# Designing a minibinder against a nucleotidyltransferase domain

The target was a polymerase beta nucleotidyltransferase domain-containing protein from Verrucomicrobiota.

Target sequence: MSVEGISELKETAVAYQAAVQFPALNDPRYPVHRVARSLDPYLRVIVERFQPERIILFGSYAYGQPDEHSDFDLLIIRRNIISEKASNMEIAGAFWDVPGQRPSFTILSKTPERIADRLAVKSPFYEEILGKGLEVYVAS

Starting binder, 65 residues: MSRIRFLRKDRELYSIEVEPEEPELFTIQKILERLDQEGKLTSDVRVIVEDPDGQTKIYNVVLPQ

Predicted starting complex, target first:
């Protein structure tokens, strides 16, 4: 094969991977279990596109009393981001690819190093998220 | 980052820098709880929030007991 053979190897490689699953969403101890189908496809988009290290659900759907106006509050721990704001915008932008009516989200992107810094100063906000939040995804 | 300072008279008991997404009143309440557990909380504790632009807010602590 000529130079095109190298290119064709890349183009003909169709990898099948089983869809990422989020079994933590079905834990009845957490209010989110009642609306798991509403959140699941968004978590899949995040994982498949951005390959975060961890996703933690916090706020009312993790340890409060959510209502029809409540956001899904997500802490998304990922590396190699230009900025937290840019990462949040990238992630929110990808949500447009999920069909149907979109729920409301609060998206917080942090690097692992920044999370460690906030925990080292014992930030009450991050201690609550990491102590009481629901870890819906962790990379293997 | 904003800075939240906890003062009694002219002495700083505690200080923490917080990011904009960290809720101010939640943070203040939790740190007041820590100070209370350490025996440092009195009704004359003042809480000063300083934003990065130099603007300040003052909260006076009202103790129920």
């Amino acid at each position: 094969m000529s130079v095109e053979g190298i290119s064709e190897l890349k183009e003909t490689a169709v990898a099948y991977q089983a869809a990422v699953q989020f079994p933590a969403l079905n834990d009845p101890r957490y209010p989110v279990h009642r609306v798991a189908r509403s959140l699941d496809p968004y978590l899949r988009v995040i994982v498949e596109r951005f390959q975060p290290e961890r996703i933690i659900l916090f706020g009312s759907y993790a340890y409060g009393q959510p209502d029809e106006h409540s956001d899904f509050d997500l802490l998304i721990i990922r590396r190699n981001i230009i900025s937290e704001k840019a990462s949040n915008m990238e992630i929110a932008g990808a949500f447009w690819d999920v069909p149907g009516q979109r729920p409301s989200f609060t998206i917080l992107s942090k690097t692992p190093e920044r999370i460690a810094d906030r925990l080292a100063v014992k930030s009450p906000f991050y201690e609550e998220i990491l102590g009481k939040g629901l870890e819906v995804y962790v990379a293997s | 980052m904003s800075r939240i300072r906890f003062l009694r008279k002219d002495r700083e008991l505690y200080s923490i820098e917080v990011e904009p997404e960290e809720p101010e009143l939640f943070t203040i309440q939790k740190i007041l709880e820590r100070l209370d557990q350490e025996g440092k909380l009195t009704s004359d504790v003042r809480v000063i929030v300083e934003d990065p632009d130099g603007q300040t807010k003052i909260y006076n602590v009202v103790l129920p007991q």

The target site combined charged and nonpolar surfaces. K110, R114 and R118 offered positive charges near L108 and the acidic E84. A loop containing K122 and S123 led into a helix bearing P124, F125, Y126, E127 and E128. The binder faced this site with its second strand, its first helix and the loop between them.

All structures and outcomes here were computed, and none was confirmed by experiment. Each round mutated the working design, the best sequence so far, and was compared with it.

## Round 1: Positions 16, 17, 22 and 34

The binder received I to T at position 16, E to D at 17, E to H at 22 and R to F at 34. Predicted affinity decreased sharply, and no reliable pose emerged. Binder E22 had formed a salt bridge with target R118, while binder R34 had paired with target E127. Histidine and phenylalanine would poorly replace those charges, although no single mutation could be blamed.

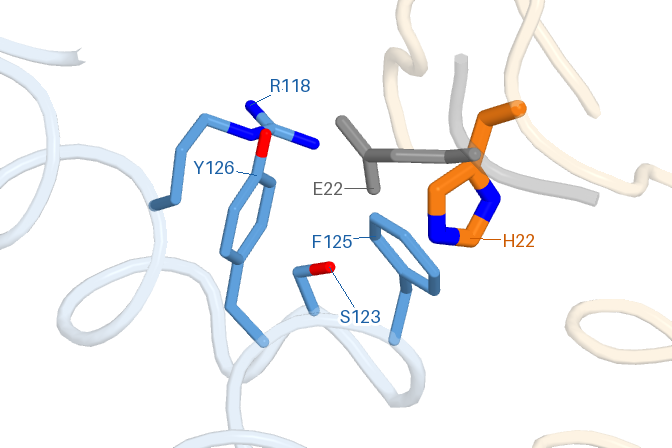
E to H at position 22, overlaid on the earlier pose near target R118, S123, F125 and Y126, with the old side chain gray, the new one orange and target residues blue. In every panel, a dashed line is a polar contact in that particular model; the text counts only contacts that most of the models share.

## Round 2: Position 44

D to E at position 44 made a far poorer predicted binder, with no dependable placement on the target. This loop residue had made no stable target contact and the mutation preserved its charge, so the contacts did not explain the result.

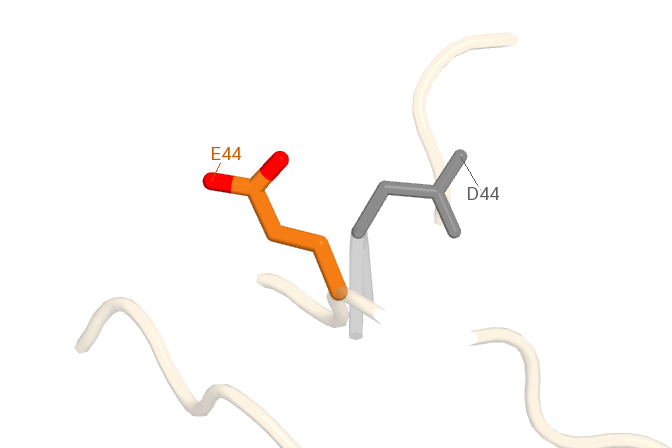
D to E at position 44, overlaid on the earlier pose, with no target residue near enough to draw.

## Round 3: Position 18

For V to W at position 18, the predicted effect was negative. Both side chains only grazed target R118 from the second strand. However, neighboring E19 lost its salt bridge to target K110 and its hydrogen bond to Y126. The bulky ring may have shifted the loop, a cost apparently not repaid by new packing of binder I16 and R34 against target V121 and K122, respectively.

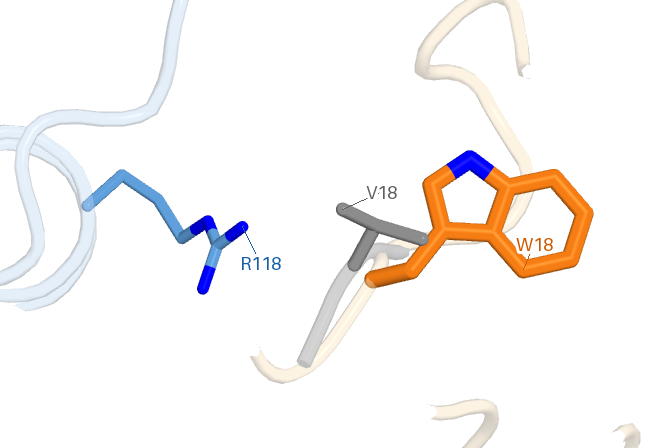
V to W at position 18, beside target R118.

## Round 4: Positions 1, 14, 17 and 26

This round combined M to Y at position 1, Y to M at 14, E to W at 17 and F to L at 26. Predicted affinity decreased greatly, leaving the pose uncertain. In the binder's first helix, F26 had rested against target P124, F125 and E128. Leucine might cover that patch less fully, but its effect was not isolated.

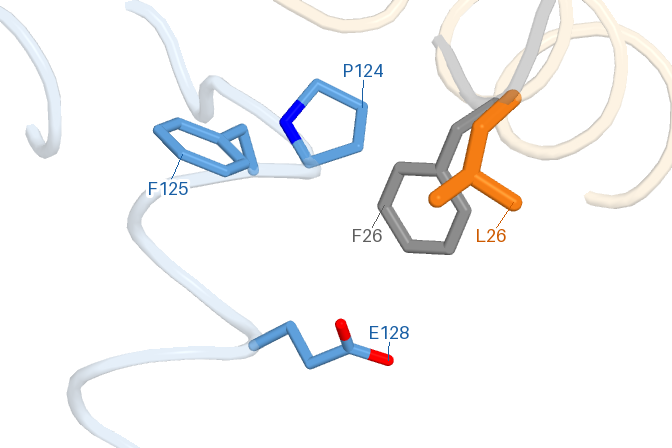
F to L at position 26, overlaid on the earlier pose near target P124, F125 and E128.

## Round 5: Position 27

T to F at position 27 had a strongly negative predicted effect, and the complex could not be modelled with confidence. Binder T27 had sat against target P124, which also touched binder F26, K30 and I31. A phenyl ring probably needed more room than this snug helical contact allowed.

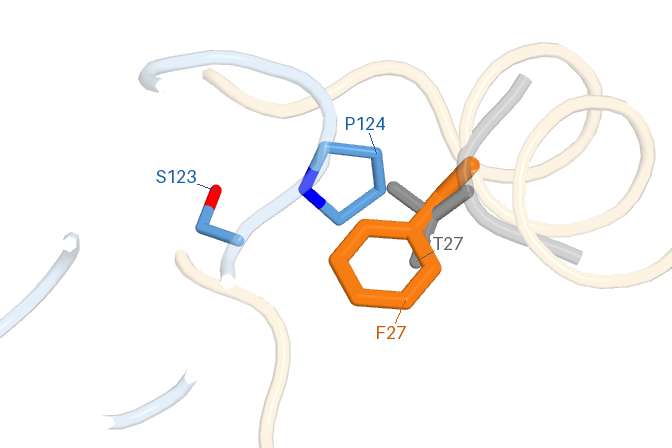
T to F at position 27, near target S123 and P124.

## Round 6: Positions 16, 19, 21 and 34

With I to F at position 16, E to D at both 19 and 21, and R to H at 34, the variant was a poorer predicted binder. The shorter loop acids kept their salt bridges, but D21 lacked the hydrogen bond to target Y126. H34 gave up arginine's links to target E127 and the K122 backbone, and binder I31 left target P124. Together, these losses seemed to outweigh the fuller packing of F16 along target residues 121 to 124.

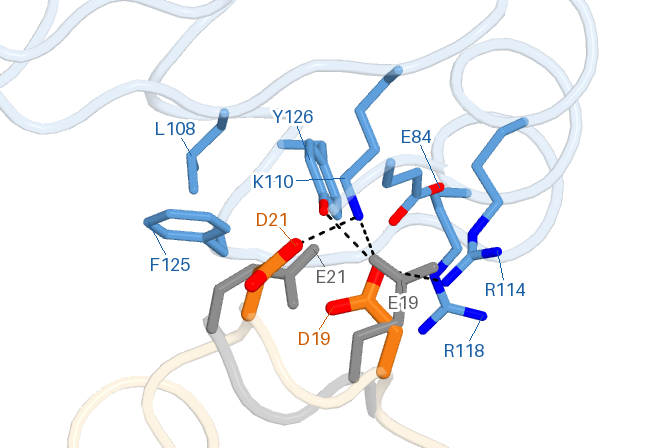
E to D at positions 19 and 21, near target K110, R114 and Y126.

## Round 7: Positions 16, 19, 21 and 23

The mutations were I to Q at position 16, E to R at 19, E to D at 21 and P to E at 23. The predicted effect was severely negative, with no trustworthy pose. Binder E19 had paired with target K110 and R114, which would likely repel arginine. Replacing P23 also removed a rigid ring that had lain against target F125. Either could have contributed.

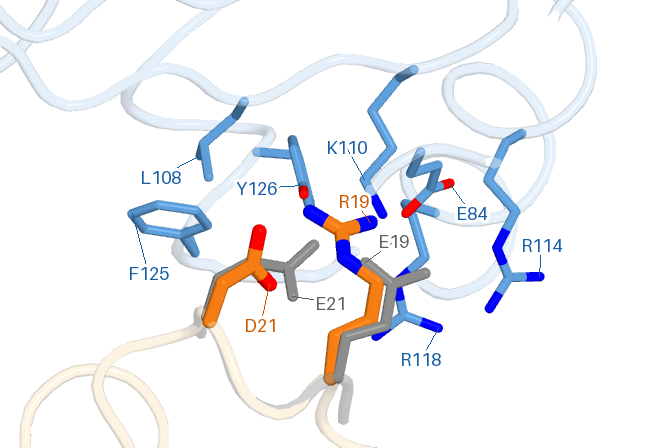
E to R at position 19 and E to D at 21, overlaid on the earlier pose near target K110, R114 and Y126.

## Round 8: Positions 14, 21, 26 and 30

Predicted affinity decreased after Y to T at position 14, E to H at 21, F to W at 26 and K to Q at 30. H21 still touched target L108, hydrogen-bonded to Y126 and now reached F125, but the salt bridge to K110 was gone. W26 lost contact with target F125, and binder E22 lost its hydrogen bond to target S123 and its packing on Y126. A less well anchored loop was one plausible cause.

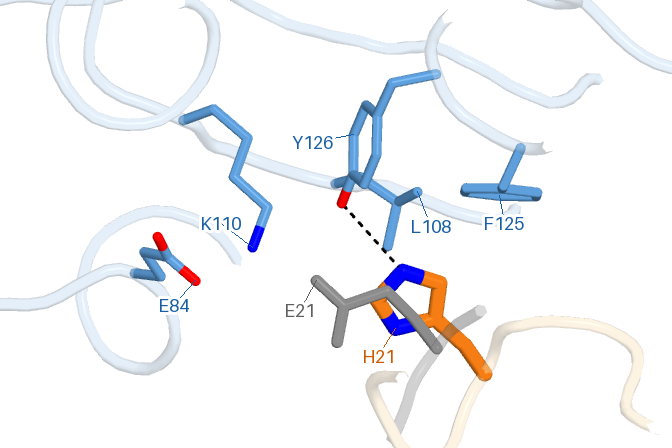
E to H at position 21, among target E84, L108, K110, F125 and Y126.

## Round 9: Positions 17, 19, 21 and 30

E to Q at position 17, E to D at 19, E to K at 21 and K to R at 30 together gave a much poorer predicted binder whose placement was unresolved. The charge reversal at 21 was a likely contributor, since it put lysine where glutamate had paired with target K110.

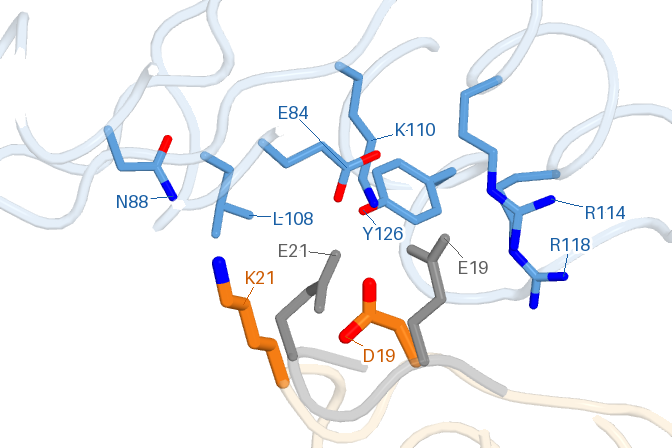
E to K at position 21 and E to D at 19, overlaid on the earlier pose near target E84, K110 and R114.

## Round 10: Positions 1, 21, 23 and 31

The variant carried M to Q at position 1, E to V at 21, P to M at 23 and I to M at 31. Its predicted affinity decreased steeply, and no convincing pose was found. Valine could supply neither the charge nor the hydrogen bond of binder E21. Flexible methionines might also have fitted less well where P23 and I31 had met target F125 and P124, respectively.

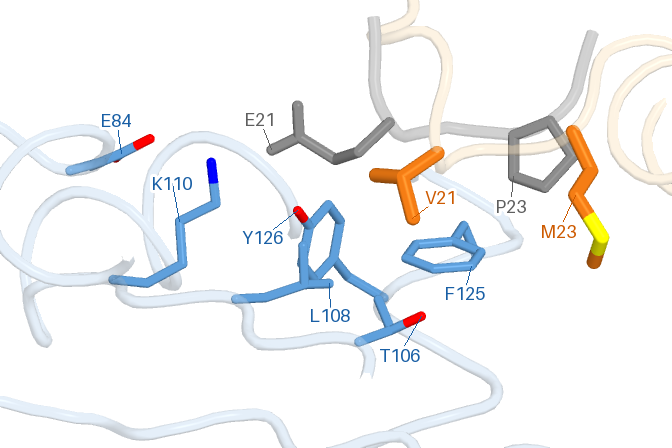
E to V at position 21 and P to M at 23, near target L108, K110, F125 and Y126.

## Round 11: Position 21

On its own, E to K at position 21 had a large negative predicted effect and left no reliable pose. Binder E21 had lain near target E84, so a positive charge might have seemed attractive. The result suggested that pairing with target K110 and hydrogen bonding to Y126 mattered more than relieving that repulsion.

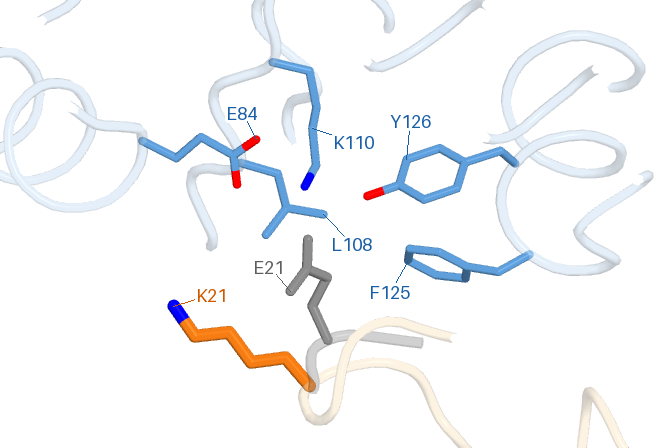
E to K at position 21, overlaid on the earlier pose near target E84, K110 and Y126.

## Round 12: Position 22

Predicted affinity decreased with E to D at position 22. Aspartate kept the salt bridge to target R118, the hydrogen bond to S123 and the contact with F125, but no longer packed against Y126. Binder F26 also lost target F125, while binder Y14 and I16 gained contacts with target V121. Glutamate's extra methylene group apparently helped it fit against the aromatic surface.

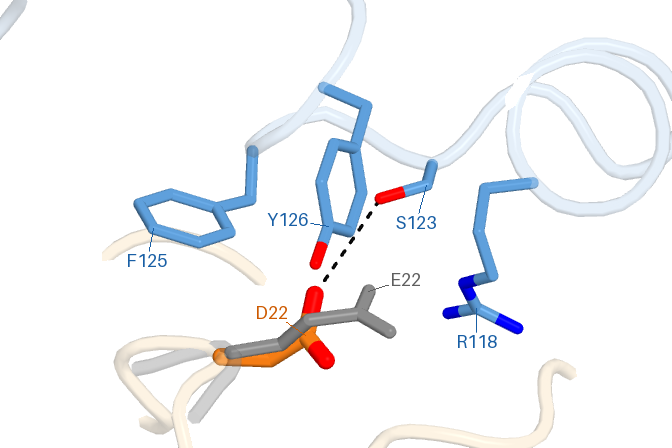
E to D at position 22, among target R118, S123, F125 and Y126.

## Round 13: Position 22

E to W at position 22 produced a far poorer predicted binder, without a credible pose. Although target F125 and Y126 offered aromatic neighbors, tryptophan could not pair with R118 and was probably too large for the space glutamate had occupied.

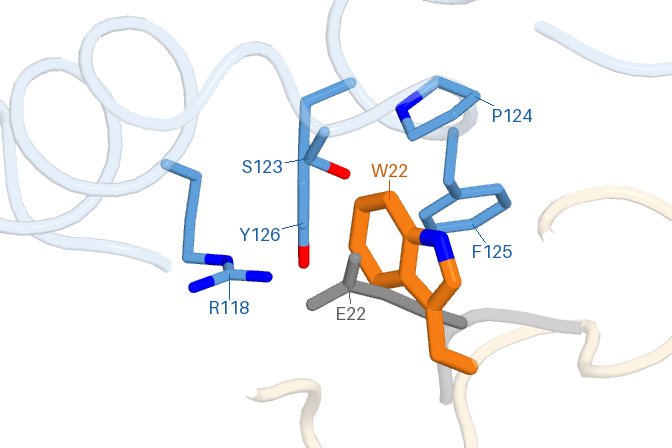
E to W at position 22, overlaid on the earlier pose near target R118, S123, F125 and Y126.

## Round 14: Position 42

For T to S at position 42, the predicted effect was positive. Neither residue made a lasting target contact from this loop, so the contacts gave no reason why removing a methyl group helped. This variant became the working design, the first to replace the starting sequence.

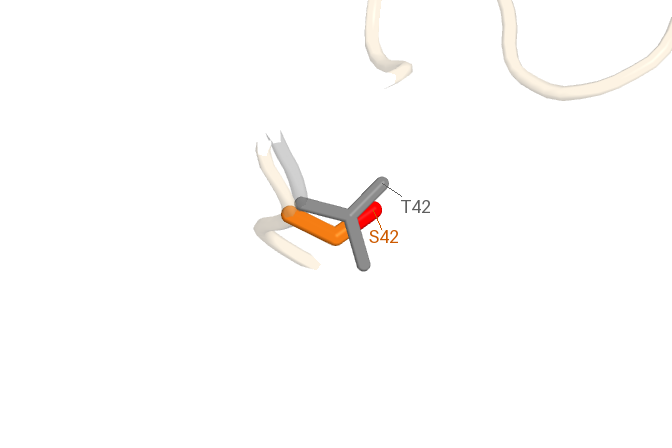
T to S at position 42, with no target residue near enough to draw.

## Round 15: Positions 9, 18, 24 and 36

K to G at position 9, V to I at 18, E to V at 24 and D to V at 36 yielded a better predicted binder. Like valine, I18 only brushed target R118, and its similar branched shape may have suited the strand better than tryptophan had. The other positions had no consistent target contact before or after, leaving the gain unexplained. All four mutations joined S42 in the working design.

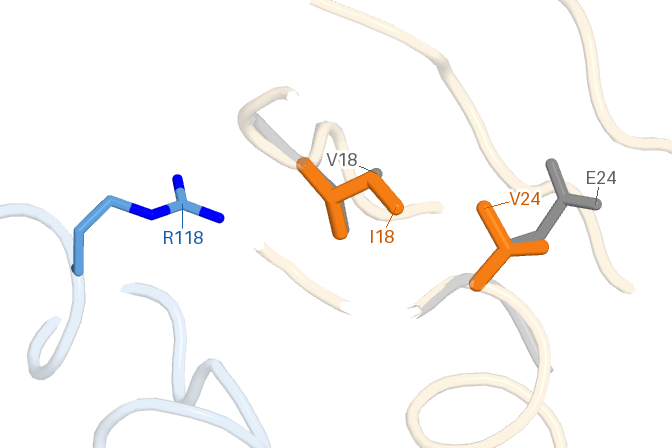
V to I at position 18 and E to V at 24, shown with target R118.

## Round 16: Positions 1, 17, 21 and 30

The next set was M to Y at position 1, E to Q at 17, E to L at 21 and K to W at 30. Predicted affinity decreased drastically, with no well-defined pose. Leucine would forfeit the polar links of binder E21 to target K110 and Y126, and tryptophan at 30 might crowd target P124. The working design stayed as it was.

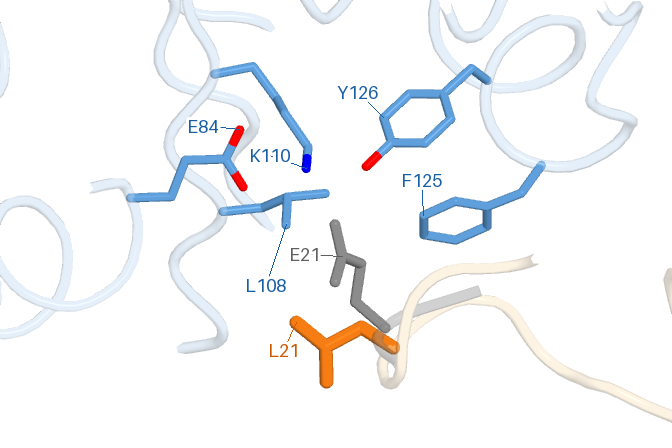
E to L at position 21, near target L108, K110 and Y126.

## Round 17: Positions 53, 55, 56 and 63

Predicted affinity increased with D to Q at position 53, Q to K at 55, T to Q at 56 and L to I at 63. These residues lay in the binder's fourth strand and in loops, and none engaged the target persistently in either form. Any benefit was presumably indirect and could not be assigned to one mutation. All four were kept.

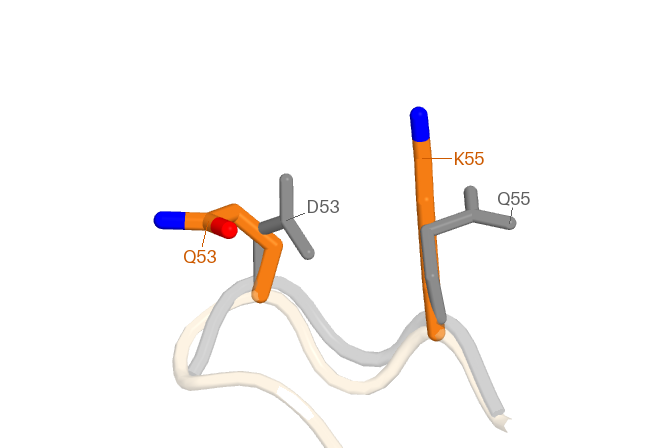
D to Q at position 53 and Q to K at 55, with no target residue near enough to draw.

## The final design and what the target wants

The best design came from round 17 and also carried the mutations of rounds 14 and 15.

Final sequence: MSRIRFLRGDRELYSIEIEPEEPVLFTIQKILERLVQEGKLSSDVRVIVEDPQGKQKIYNVVIPQ

It was a far better predicted binder than the start, with a confidently modelled interface. Its contacts had changed little: binder E19 now also packed against target R118, and binder F26 no longer touched target F125.

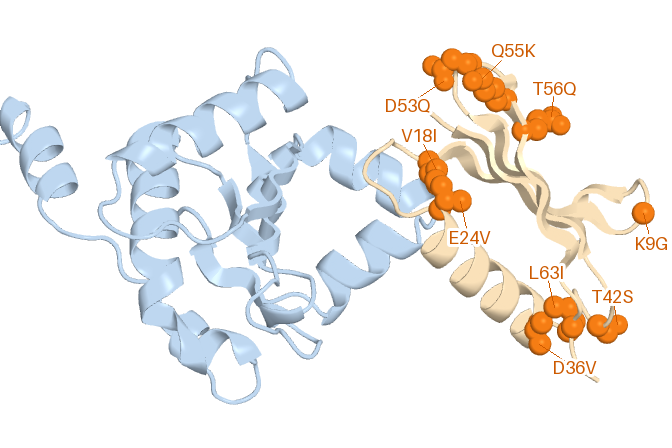
The final complex, with the target pale blue, the binder pale orange and side chains that differ from the start as orange spheres.

The predictions favored an acidic binder loop, with glutamate at 19 facing target K110 and R114, at 21 facing K110 and Y126, and at 22 reaching R118, S123 and the aromatic pair F125 and Y126. Evidence was most direct at 21 and 22, where single mutations were tested. At 22, length appeared to matter as well as charge.

The favored designs also kept P23 against target F125 and surrounded target P124 with aromatic F26, small T27 and the aliphatic chains of K30 and I31. Binder R34 supplied a long, positive side chain for target E127, and E17 made a backbone hydrogen bond with target R118. Apart from T27, these positions were changed only in combinations, so their individual requirements remained uncertain.

The predictions argued against a positive charge at 21, a shorter acid at 22 and large aromatic rings at 18, 22 or 27. They favored preserving the contacting side chains and exploring outside the core interface, where all the gains arose, though position 44 showed that even a conservative mutation there could be costly.